# Edits to a minibinder against acyl carrier protein

The target is acyl carrier protein from Candidatus Binatus sp.

Target sequence: MPTTSIENIIREFLLQLPSARKVRNLKPGDSLFHRGLLDSQAVIHTVAFCEETFGIEIRDEEVVPENFESVRALSRLIKRAQAR

Starting binder: SREKREKVYSLVFGLYEAYAGKDKEEADKISEELVKELFDVLVELSEEMSPESRIKLLESAFSMGDALYPDLDEESKEELKKIKEKIIDAVRSR

In silico complex, binder last:
Amino acid sequence: MPTTSIENIIREFLLQLPSARKVRNLKPGDSLFHRGLLDSQAVIHTVAFCEETFGIEIRDEEVVPENFESVRALSRLIKRAQAR
Amino acid sequence: SREKREKVYSLVFGLYEAYAGKDKEEADKISEELVKELFDVLVELSEEMSPESRIKLLESAFSMGDALYPDLDEESKEELKKIKEKIIDAVRSR
């Protein structure tokens, strides 16, 4: 199994955000909107990070709460974008 | 371009921030300036994006704004909805 999954890469990035200061246990299904982990700057930075890191394009209509709700949701978006 | 699309998100989120942290009169003043800047960026984007694509971008930005600021009072939510509808209507005709 790979030592670094898409979910783990996303998790580590999100935990480095200033908004994640008090976040300790971020599970793949945990809500990213709860407790303010995703703020306005975090959304912008997360899109840029994912596009650059995974070499993908995230379409404007894909930047919606359903796709950013959790690490797992974002991972599924990335996988869909890679398959294009 | 990515830079201009990111500017749209930043301006829309700025509308939400104005209403989340300020009294209505101050928020209305700030939002008026942000809407002007947003129209300017949308005009620039019209050189590379169809009205339909710009509407999708706007709907995405406002949908994310709603999710990022769930505790806004109902008056502020209604004002943001009116602002969204006005901007989208303007884009739809161009």
């Amino acid at each position: 199994m790979p030592t670094t999954s898409i979910e783990n890469i996303i998790r580590e990035f999100l935990l480095q955000l200033p908004s994640a200061r008090k976040v300790r246990n971020l599970k793949p299904g945990d809500s990213l909107f709860h407790r303010g982990l995703l703020d306005s700057q975090a959304v912008i930075h997360t899109v840029a990070f994912c596009e650059e890191t995974f070499g993908i394009e995230i379409r404007d209509e894909e930047v919606v709460p359903e796709n950013f709700e959790s690490v797992r949701a974002l991972s599924r978006l990335i996988k869909r974008a890679q398959a294009r | 371009s990515r830079e201009k699309r990111e500017k749209v998100y930043s301006l829309v989120f700025g509308l939400y921030e104005a209403y989340a942290g300020k009294d209505k009169e101050e928020a209305d003043k700030i939002s008026e300036e942000l809407v002007k800047e947003l129209f300017d960026v949308l005009v620039e984007l019209s050189e590379e994006m169809s009205p339909e694509s710009r509407i999708k971008l706007l709907e995405s930005a406002f949908s994310m704004g709603d999710a990022l600021y769930p505790d806004l009072d109902e008056e502020s939510k209604e004002e943001l909805k009116k602002i969204k509808e006005k901007i989208i209507d303007a884009v739809r005709s161009r």

The structures and binding effects described here are all computed, and only experiments could confirm them.

## Trial 1: Glu59Leu

Binder Glu59, in helix 3, has no lasting contact with the target. With leucine there, the modelled interface holds level. Leu59 does not engage the target either, which probably explains the indifference, and the starting design remains the running best.

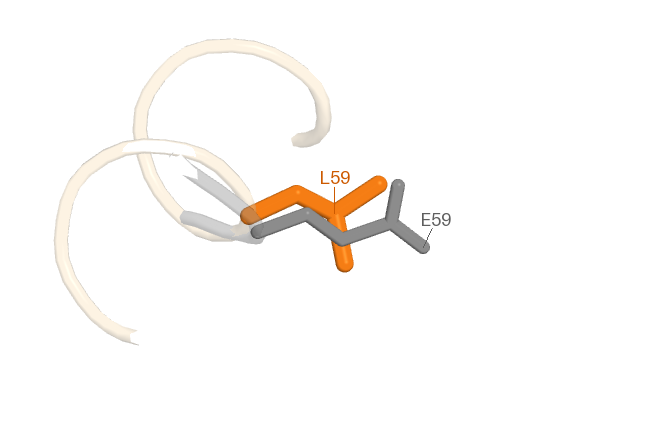
Glu59Leu, with the old side chain gray and the new one orange; target residues are blue in close-ups, but none is near enough to draw here. The close-ups each come from a single predicted structure, whose polar contacts are dashed; only those that persist from model to model count as bonds in the text.

## Trial 2: Phe13Trp

Binder Phe13, in helix 1, rests against target Ser40, Val43 and Ile44. Tryptophan is expected to make little difference and is not kept. It covers the same residues. Binder Tyr9 gains a hydrogen bond to target Asp60, perhaps offsetting losses elsewhere: binder Glu6 and Tyr9 leave target Ile44, and binder Glu17 releases target Ser40.

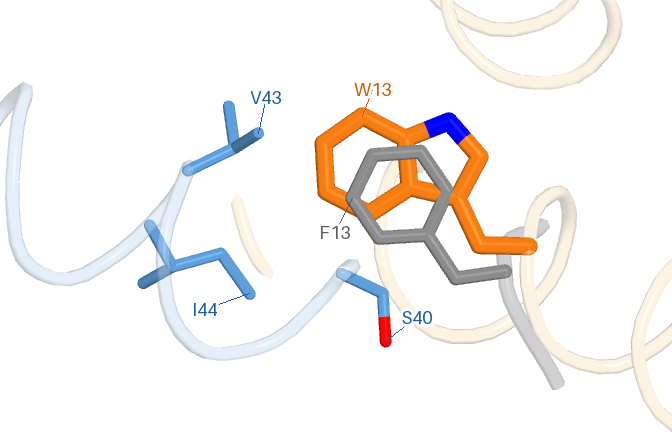
Phe13Trp beside target Ser40, Val43 and Ile44.

## Trial 3: Phe13Ile

Isoleucine replaces the same ring over target Ser40, Val43 and Ile44. The modelled interface fares about as well as before, so Phe13 stays. Ile13 reaches only Ser40, and binder Glu17, Ser60 and Leu68 each lose a contact. These losses do not explain the level result.

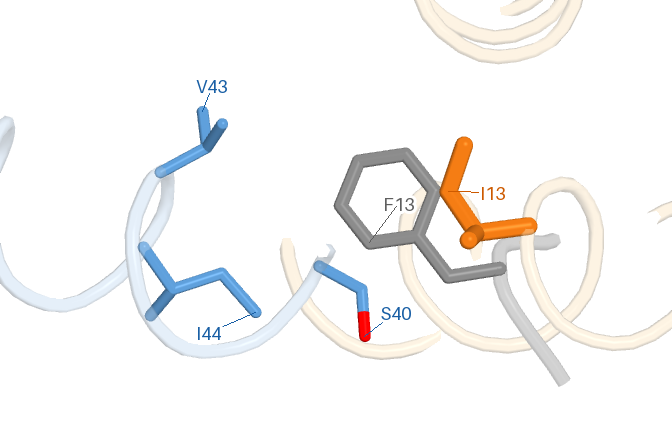
Phe13Ile with target Ser40, Val43 and Ile44.

## Trial 4: Lys56Arg

Binder Lys56, in helix 3, only grazes target Glu61. Arginine is expected neither to help nor to hurt, and is set aside. It forms a salt bridge with Glu61, but such a pair may earn little if water competes for both charges.

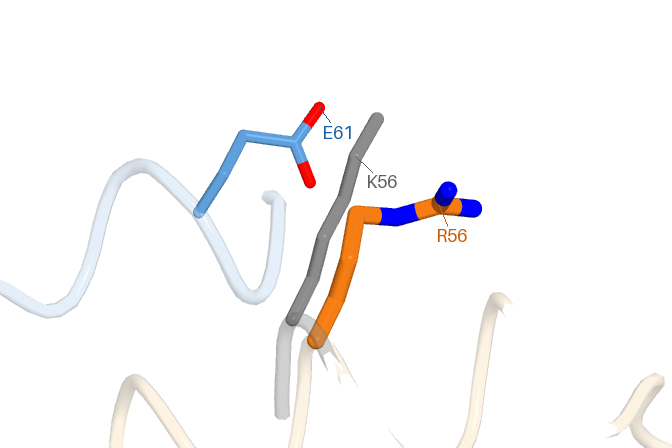
Lys56Arg near target Glu61.

## Trial 5: Glu6Asp

In helix 1, binder Glu6 leans on target Ile44. Shortening it to aspartate leaves the modelled interface much the same, and the edit is dropped. Asp6 preserves both the charge and the contact, so the extra length seems unimportant.

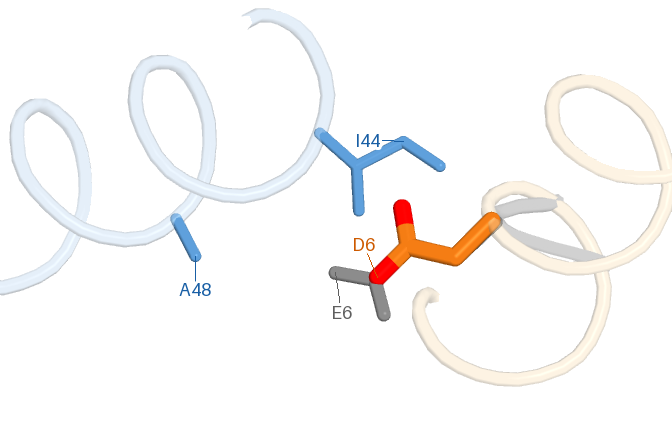
Glu6Asp near target Ile44 and Ala48.

## Trial 6: Tyr9Pro/Ser10Arg

In helix 1, binder Tyr9 lies against target Ile44 and Val63, while binder Ser10 just brushes Ile44. The modelled interface improves, and this pair joins the running best.

Arg10 now lies along Ile44, whereas Pro9 has no lasting contact. Binder Phe13 loses target Val43, and binder Ser60 loses its hydrogen bond to the target Val63 backbone. Arginine's long chain and positive charge may suit this acidic surface, but neither edit can be credited alone.

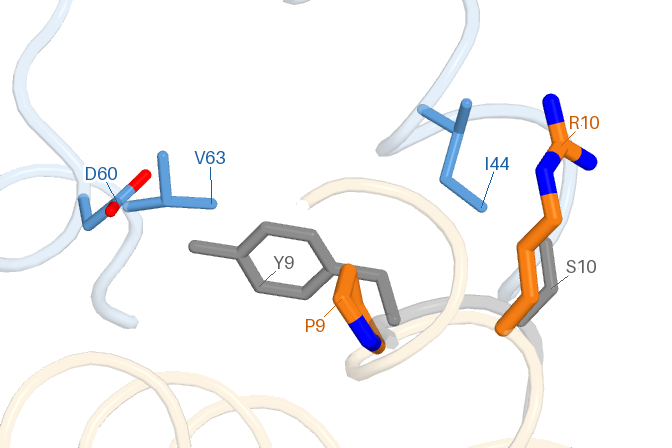
Tyr9Pro/Ser10Arg with target Ile44, Asp60 and Val63.

## Trial 7: Leu57Met/Met64Leu

In helix 3, binder Leu57 touches target Asp60, and binder Met64 nestles among target Phe33, Val43, Val63, Val64, Pro65 and Phe68. Together the edits are expected to hurt badly, and both are discarded.

Met57 still meets Asp60, but Leu64 misses Val64 and Phe68, and binder Ser60 loses its bond to the target Asp60 backbone. A poorer fit in the hydrophobic pocket is plausible, though this trial cannot separate the edits.

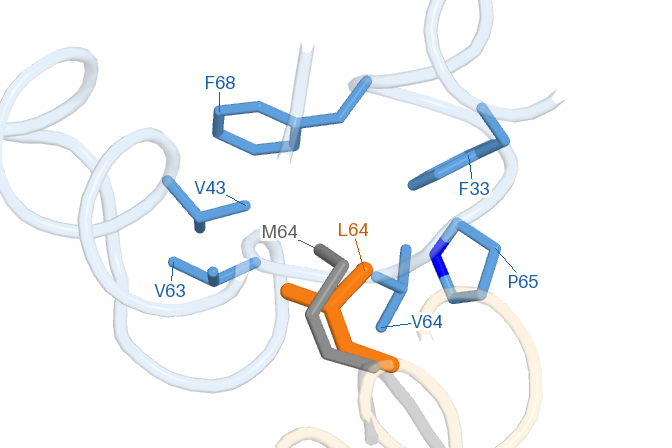
Met64Leu among target Phe33, Val43, Val63, Val64, Pro65 and Phe68.

## Trial 8: Ala67Gly

Binder Ala67, in helix 3, sets its methyl group against target Phe33 and Pro65. With glycine, the modelled interface deteriorates, so alanine stays. Gly67 scarcely reaches either residue. It probably leaves a small gap and may also loosen the helix.

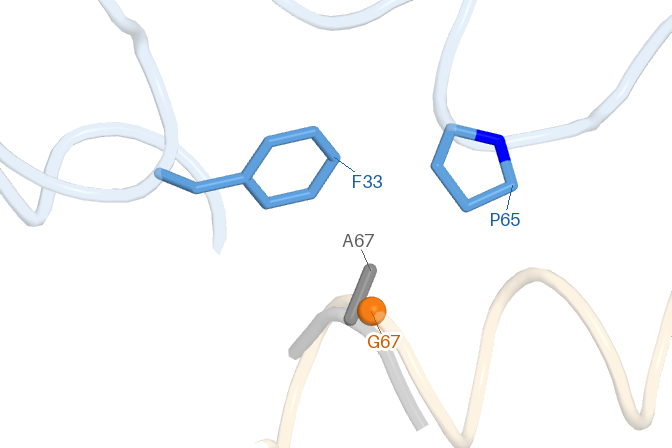
Ala67Gly facing target Phe33 and Pro65.

## Trial 9: Leu68Ile/Leu72Ile

Binder Leu68, in helix 3, contacts target Phe33, Leu38, Asp39, Ser40 and Val43, while binder Leu72 sits in a loop with no lasting target contact. No real change is expected from the pair, which is not adopted.

Ile68 gives up Leu38 and Ser40, Ile72 stays clear, and binder Phe13 regains target Val43. An aliphatic side chain of the same size appears adequate at position 68.

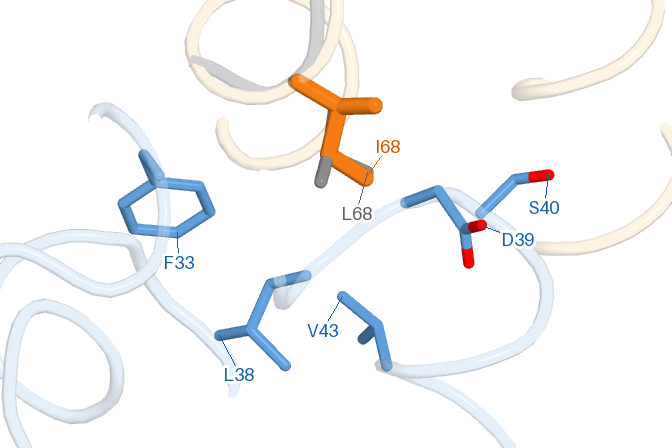
Leu68Ile with target Phe33, Leu38, Asp39, Ser40 and Val43.

## Trial 10: Arg5Ser/Phe13Val

In helix 1, binder Arg5 forms a salt bridge with target Asp60, and binder Phe13 currently touches target Ser40 and Ile44. The modelled interface deteriorates sharply, leaving the running best unchanged.

Ser5 offers Asp60 only a hydrogen bond, and Val13 retains just Ser40. Binder Arg10, Ser60 and Met64 also shed contacts, although binder Ser63 picks up target Pro65. The lost charge, the lost ring or both could be responsible.

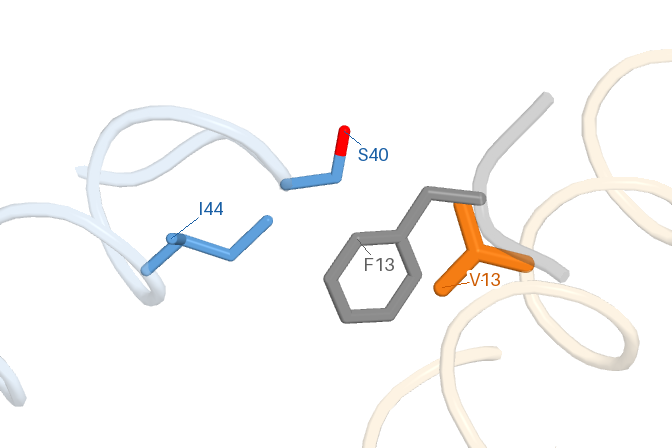
Phe13Val beside target Ser40 and Ile44.

## Trial 11: Leu68Phe

Phenylalanine takes the place of binder Leu68 against target Phe33, Leu38, Asp39, Ser40 and Val43. This is expected to hurt considerably and is not retained. All those contacts survive, and binder Phe13 and Ser60 even recover earlier ones, so contacts do not account for the decline. The rigid ring may be too bulky here.

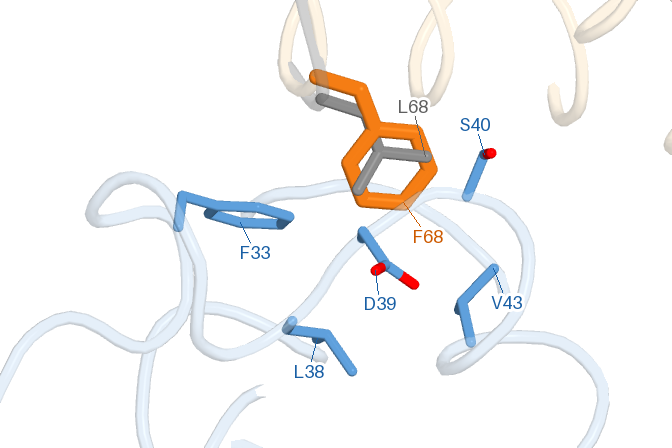
Leu68Phe against target Phe33, Leu38, Asp39, Ser40 and Val43.

## Trial 12: Ser60Ala

Binder Ser60, in helix 3, hydrogen-bonds to the backbone of target Asp60. Alanine is expected to help, and it enters the running best. The bond disappears, and Ala60 rests against target Glu61. Alanine favors helices and needs no polar partner, which may outweigh the lost bond.

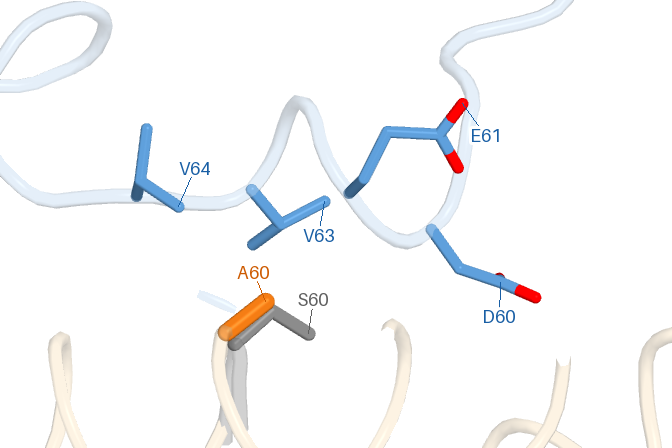
Ser60Ala near target Asp60, Glu61, Val63 and Val64.

## Trial 13: Met64Leu

This time binder Met64 changes alone, in its pocket of target Phe33, Val43, Val63, Val64, Pro65 and Phe68. The modelled interface deteriorates severely, and methionine is kept.

Leu64 loses Val43 and Phe68, while binder Ser63 gains target Pro65. Methionine's flexible, unbranched chain probably follows the pocket's shape better. This edit could therefore account for the decline in trial 7.

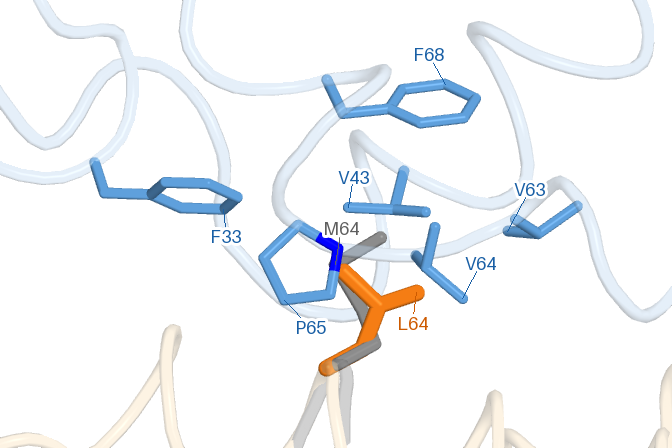
Met64Leu surrounded by target Phe33, Val43, Val63, Val64, Pro65 and Phe68.

## Trial 14: Pro9Arg

Binder Pro9, carried since trial 6, makes no sustained target contact. On changing it to arginine, the modelled interface improves, giving a new running best. Arg9 forms a salt bridge with target Asp60 and lies against target Val63. The gain likely reflects these contacts, and perhaps also the removal of a proline from helix 1.

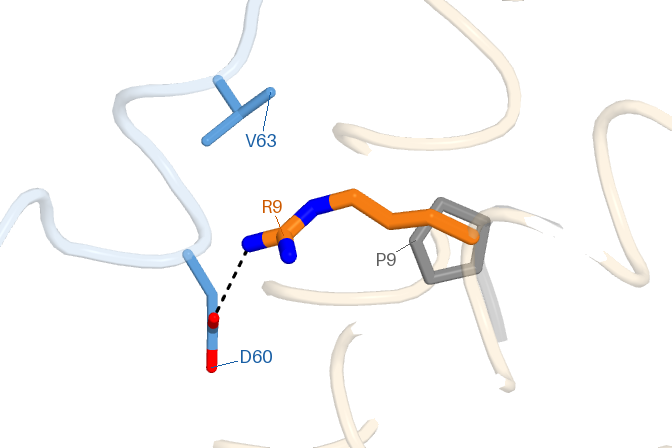
Pro9Arg with target Asp60 and Val63.

## Trial 15: Leu68Ser

Serine replaces binder Leu68 where it meets target Phe33, Leu38, Asp39, Ser40 and Val43. The edit is expected to hurt, so leucine remains.

Ser68 makes only a hydrogen bond to the Leu38 backbone. Binder Phe13 trades target Ile44 for Asp39, binder Ala60 leaves target Glu61, and binder Ser63 meets target Pro65. The new bond apparently cannot replace a well-fitted nonpolar side chain.

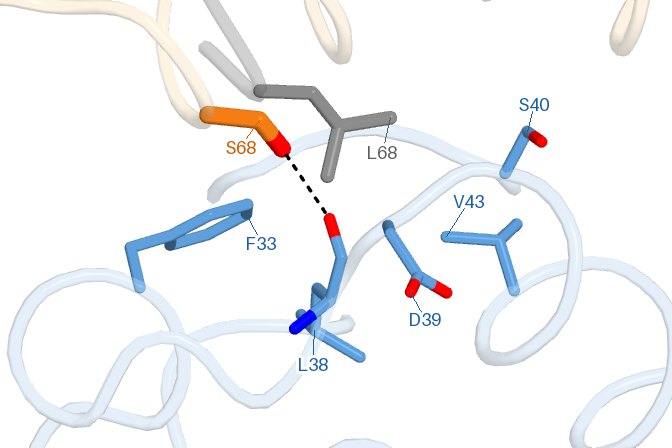
Leu68Ser facing target Phe33, Leu38, Asp39, Ser40 and Val43.

## Trial 16: Gly21Lys

Binder Gly21, in helix 1, has no regular partner on the target. Lysine leaves the modelled interface about even and is not carried forward. It finds no partner either, so its charge probably goes unused. Binder Glu17 loses its hydrogen bond to target Ser40 at little apparent cost.

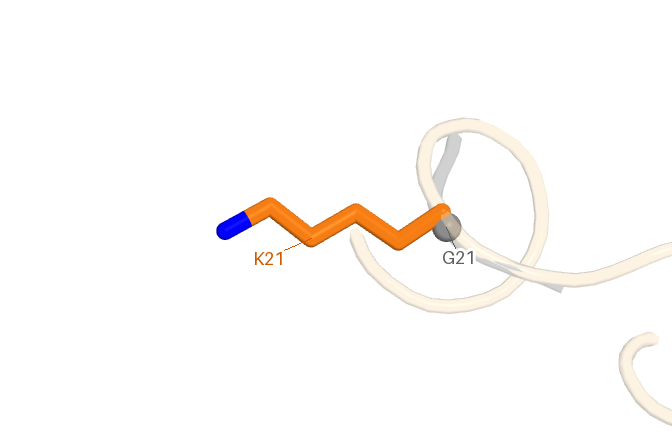
Gly21Lys, with no target residue close enough to draw.

## Trial 17: Phe13Ile

The edit from trial 3 returns on the running best, where binder Phe13 covers target Ser40, Val43 and Ile44. Here it is expected to hurt greatly, and the ring stays.

Ile13 again reaches only Ser40, which binder Leu68 now loses. In trial 3, binder Tyr9 also covered target Ile44, so Phe13 may matter more without that neighbor. The binder also differs at positions 10 and 60, which leaves the cause uncertain.

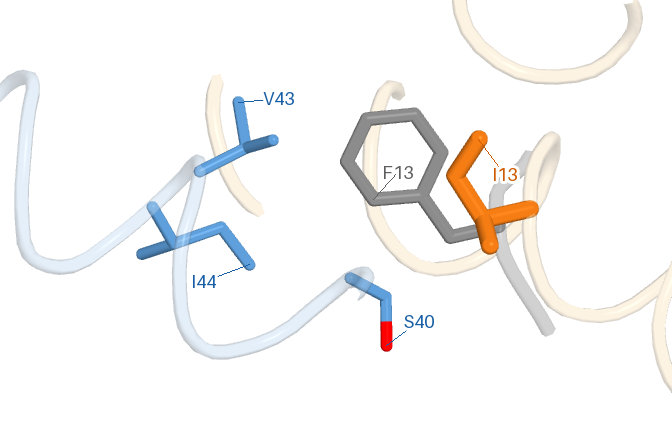
Phe13Ile alongside target Ser40, Val43 and Ile44.

## Trial 18: Arg2Lys

Binder Arg2, in helix 1, forms salt bridges with target Glu51 and Glu52. Lysine is expected to have little effect and is passed over. It pairs only with Glu51, suggesting that the second bridge adds little.

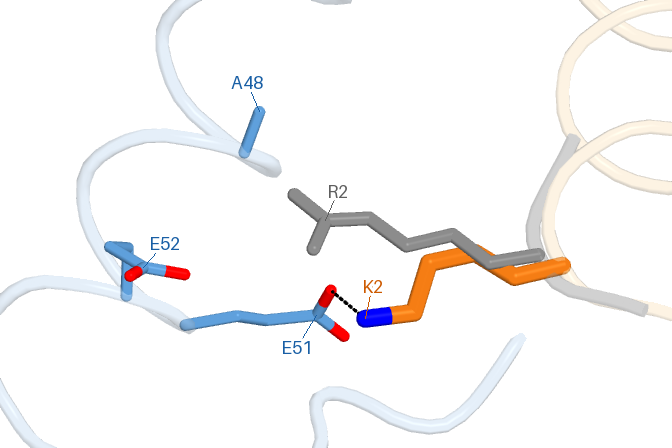
Arg2Lys near target Ala48, Glu51 and Glu52.

## Trial 19: Met64Tyr

Tyrosine replaces binder Met64 amid target Phe33, Val43, Val63, Val64, Pro65 and Phe68. The modelled interface deteriorates steeply, so the running best stands. Tyr64 touches the same residues, and only binder Leu68's contact with target Val43 is lost, which hardly explains so large a drop. A rigid ring with a hydroxyl may fit this nonpolar pocket poorly.

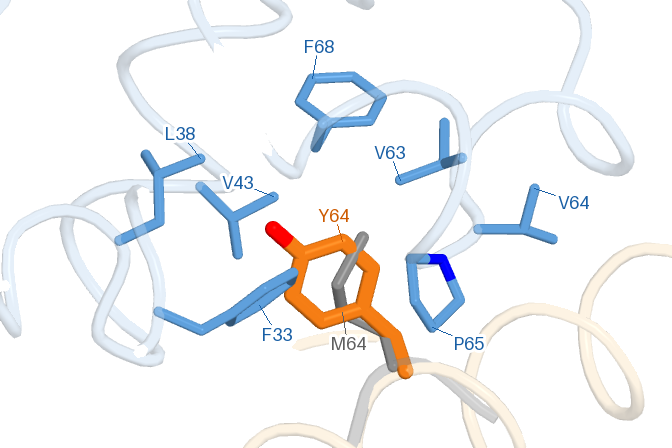
Met64Tyr among target Phe33, Leu38, Val43, Val63, Val64, Pro65 and Phe68.

## The final design

The overall best comes from trial 14 and differs from the start by Tyr9Arg/Ser10Arg/Ser60Ala. Its interface is predicted with confidence and is expected to be far better than the starting one.

Final binder: SREKREKVRRLVFGLYEAYAGKDKEEADKISEELVKELFDVLVELSEEMSPESRIKLLEAAFSMGDALYPDLDEESKEELKKIKEKIIDAVRSR

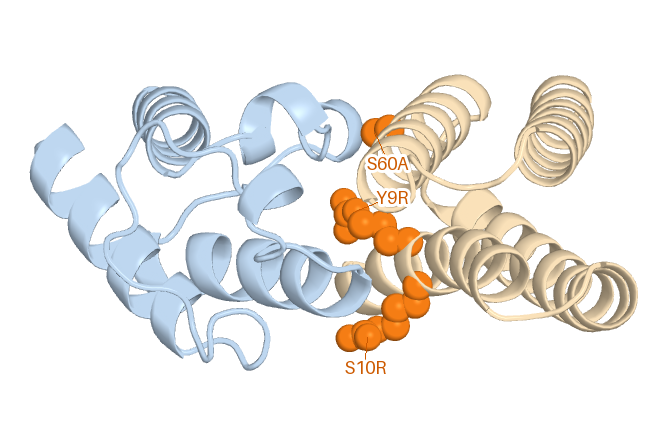
The final complex, with the target pale blue, the binder pale orange and the side chains that differ from the start as orange spheres.

## What this target wants

The predictions favor a closely fitted nonpolar core on binder helix 3. Position 64 prefers methionine to leucine or tyrosine in the pocket lined by target Phe33, Val43, Val63, Val64, Pro65 and Phe68. Position 68 suits leucine or probably isoleucine, while phenylalanine and serine are disfavored. Alanine does better than glycine at 67 and better than serine at 60.

On helix 1, the predictions favor an aromatic ring at position 13, over target Ser40, Val43 and Ile44. Smaller branched residues are risky there, even though the starting design tolerates isoleucine. Positive side chains complement the target's acidic residues: binder Arg5 and Arg9 pair with target Asp60, and arginine or lysine at binder position 2 meets target Glu51. Binder Arg10 lies along target Ile44 and hydrogen-bonds to target Gln41, although its contribution is never isolated.

Little is expected from editing binder positions that miss the target, such as 21 and 59, or from adding a salt bridge at 56. Above all, the predictions argue against changing the size or shape of core side chains on the assumption that keeping their contacts preserves the fit.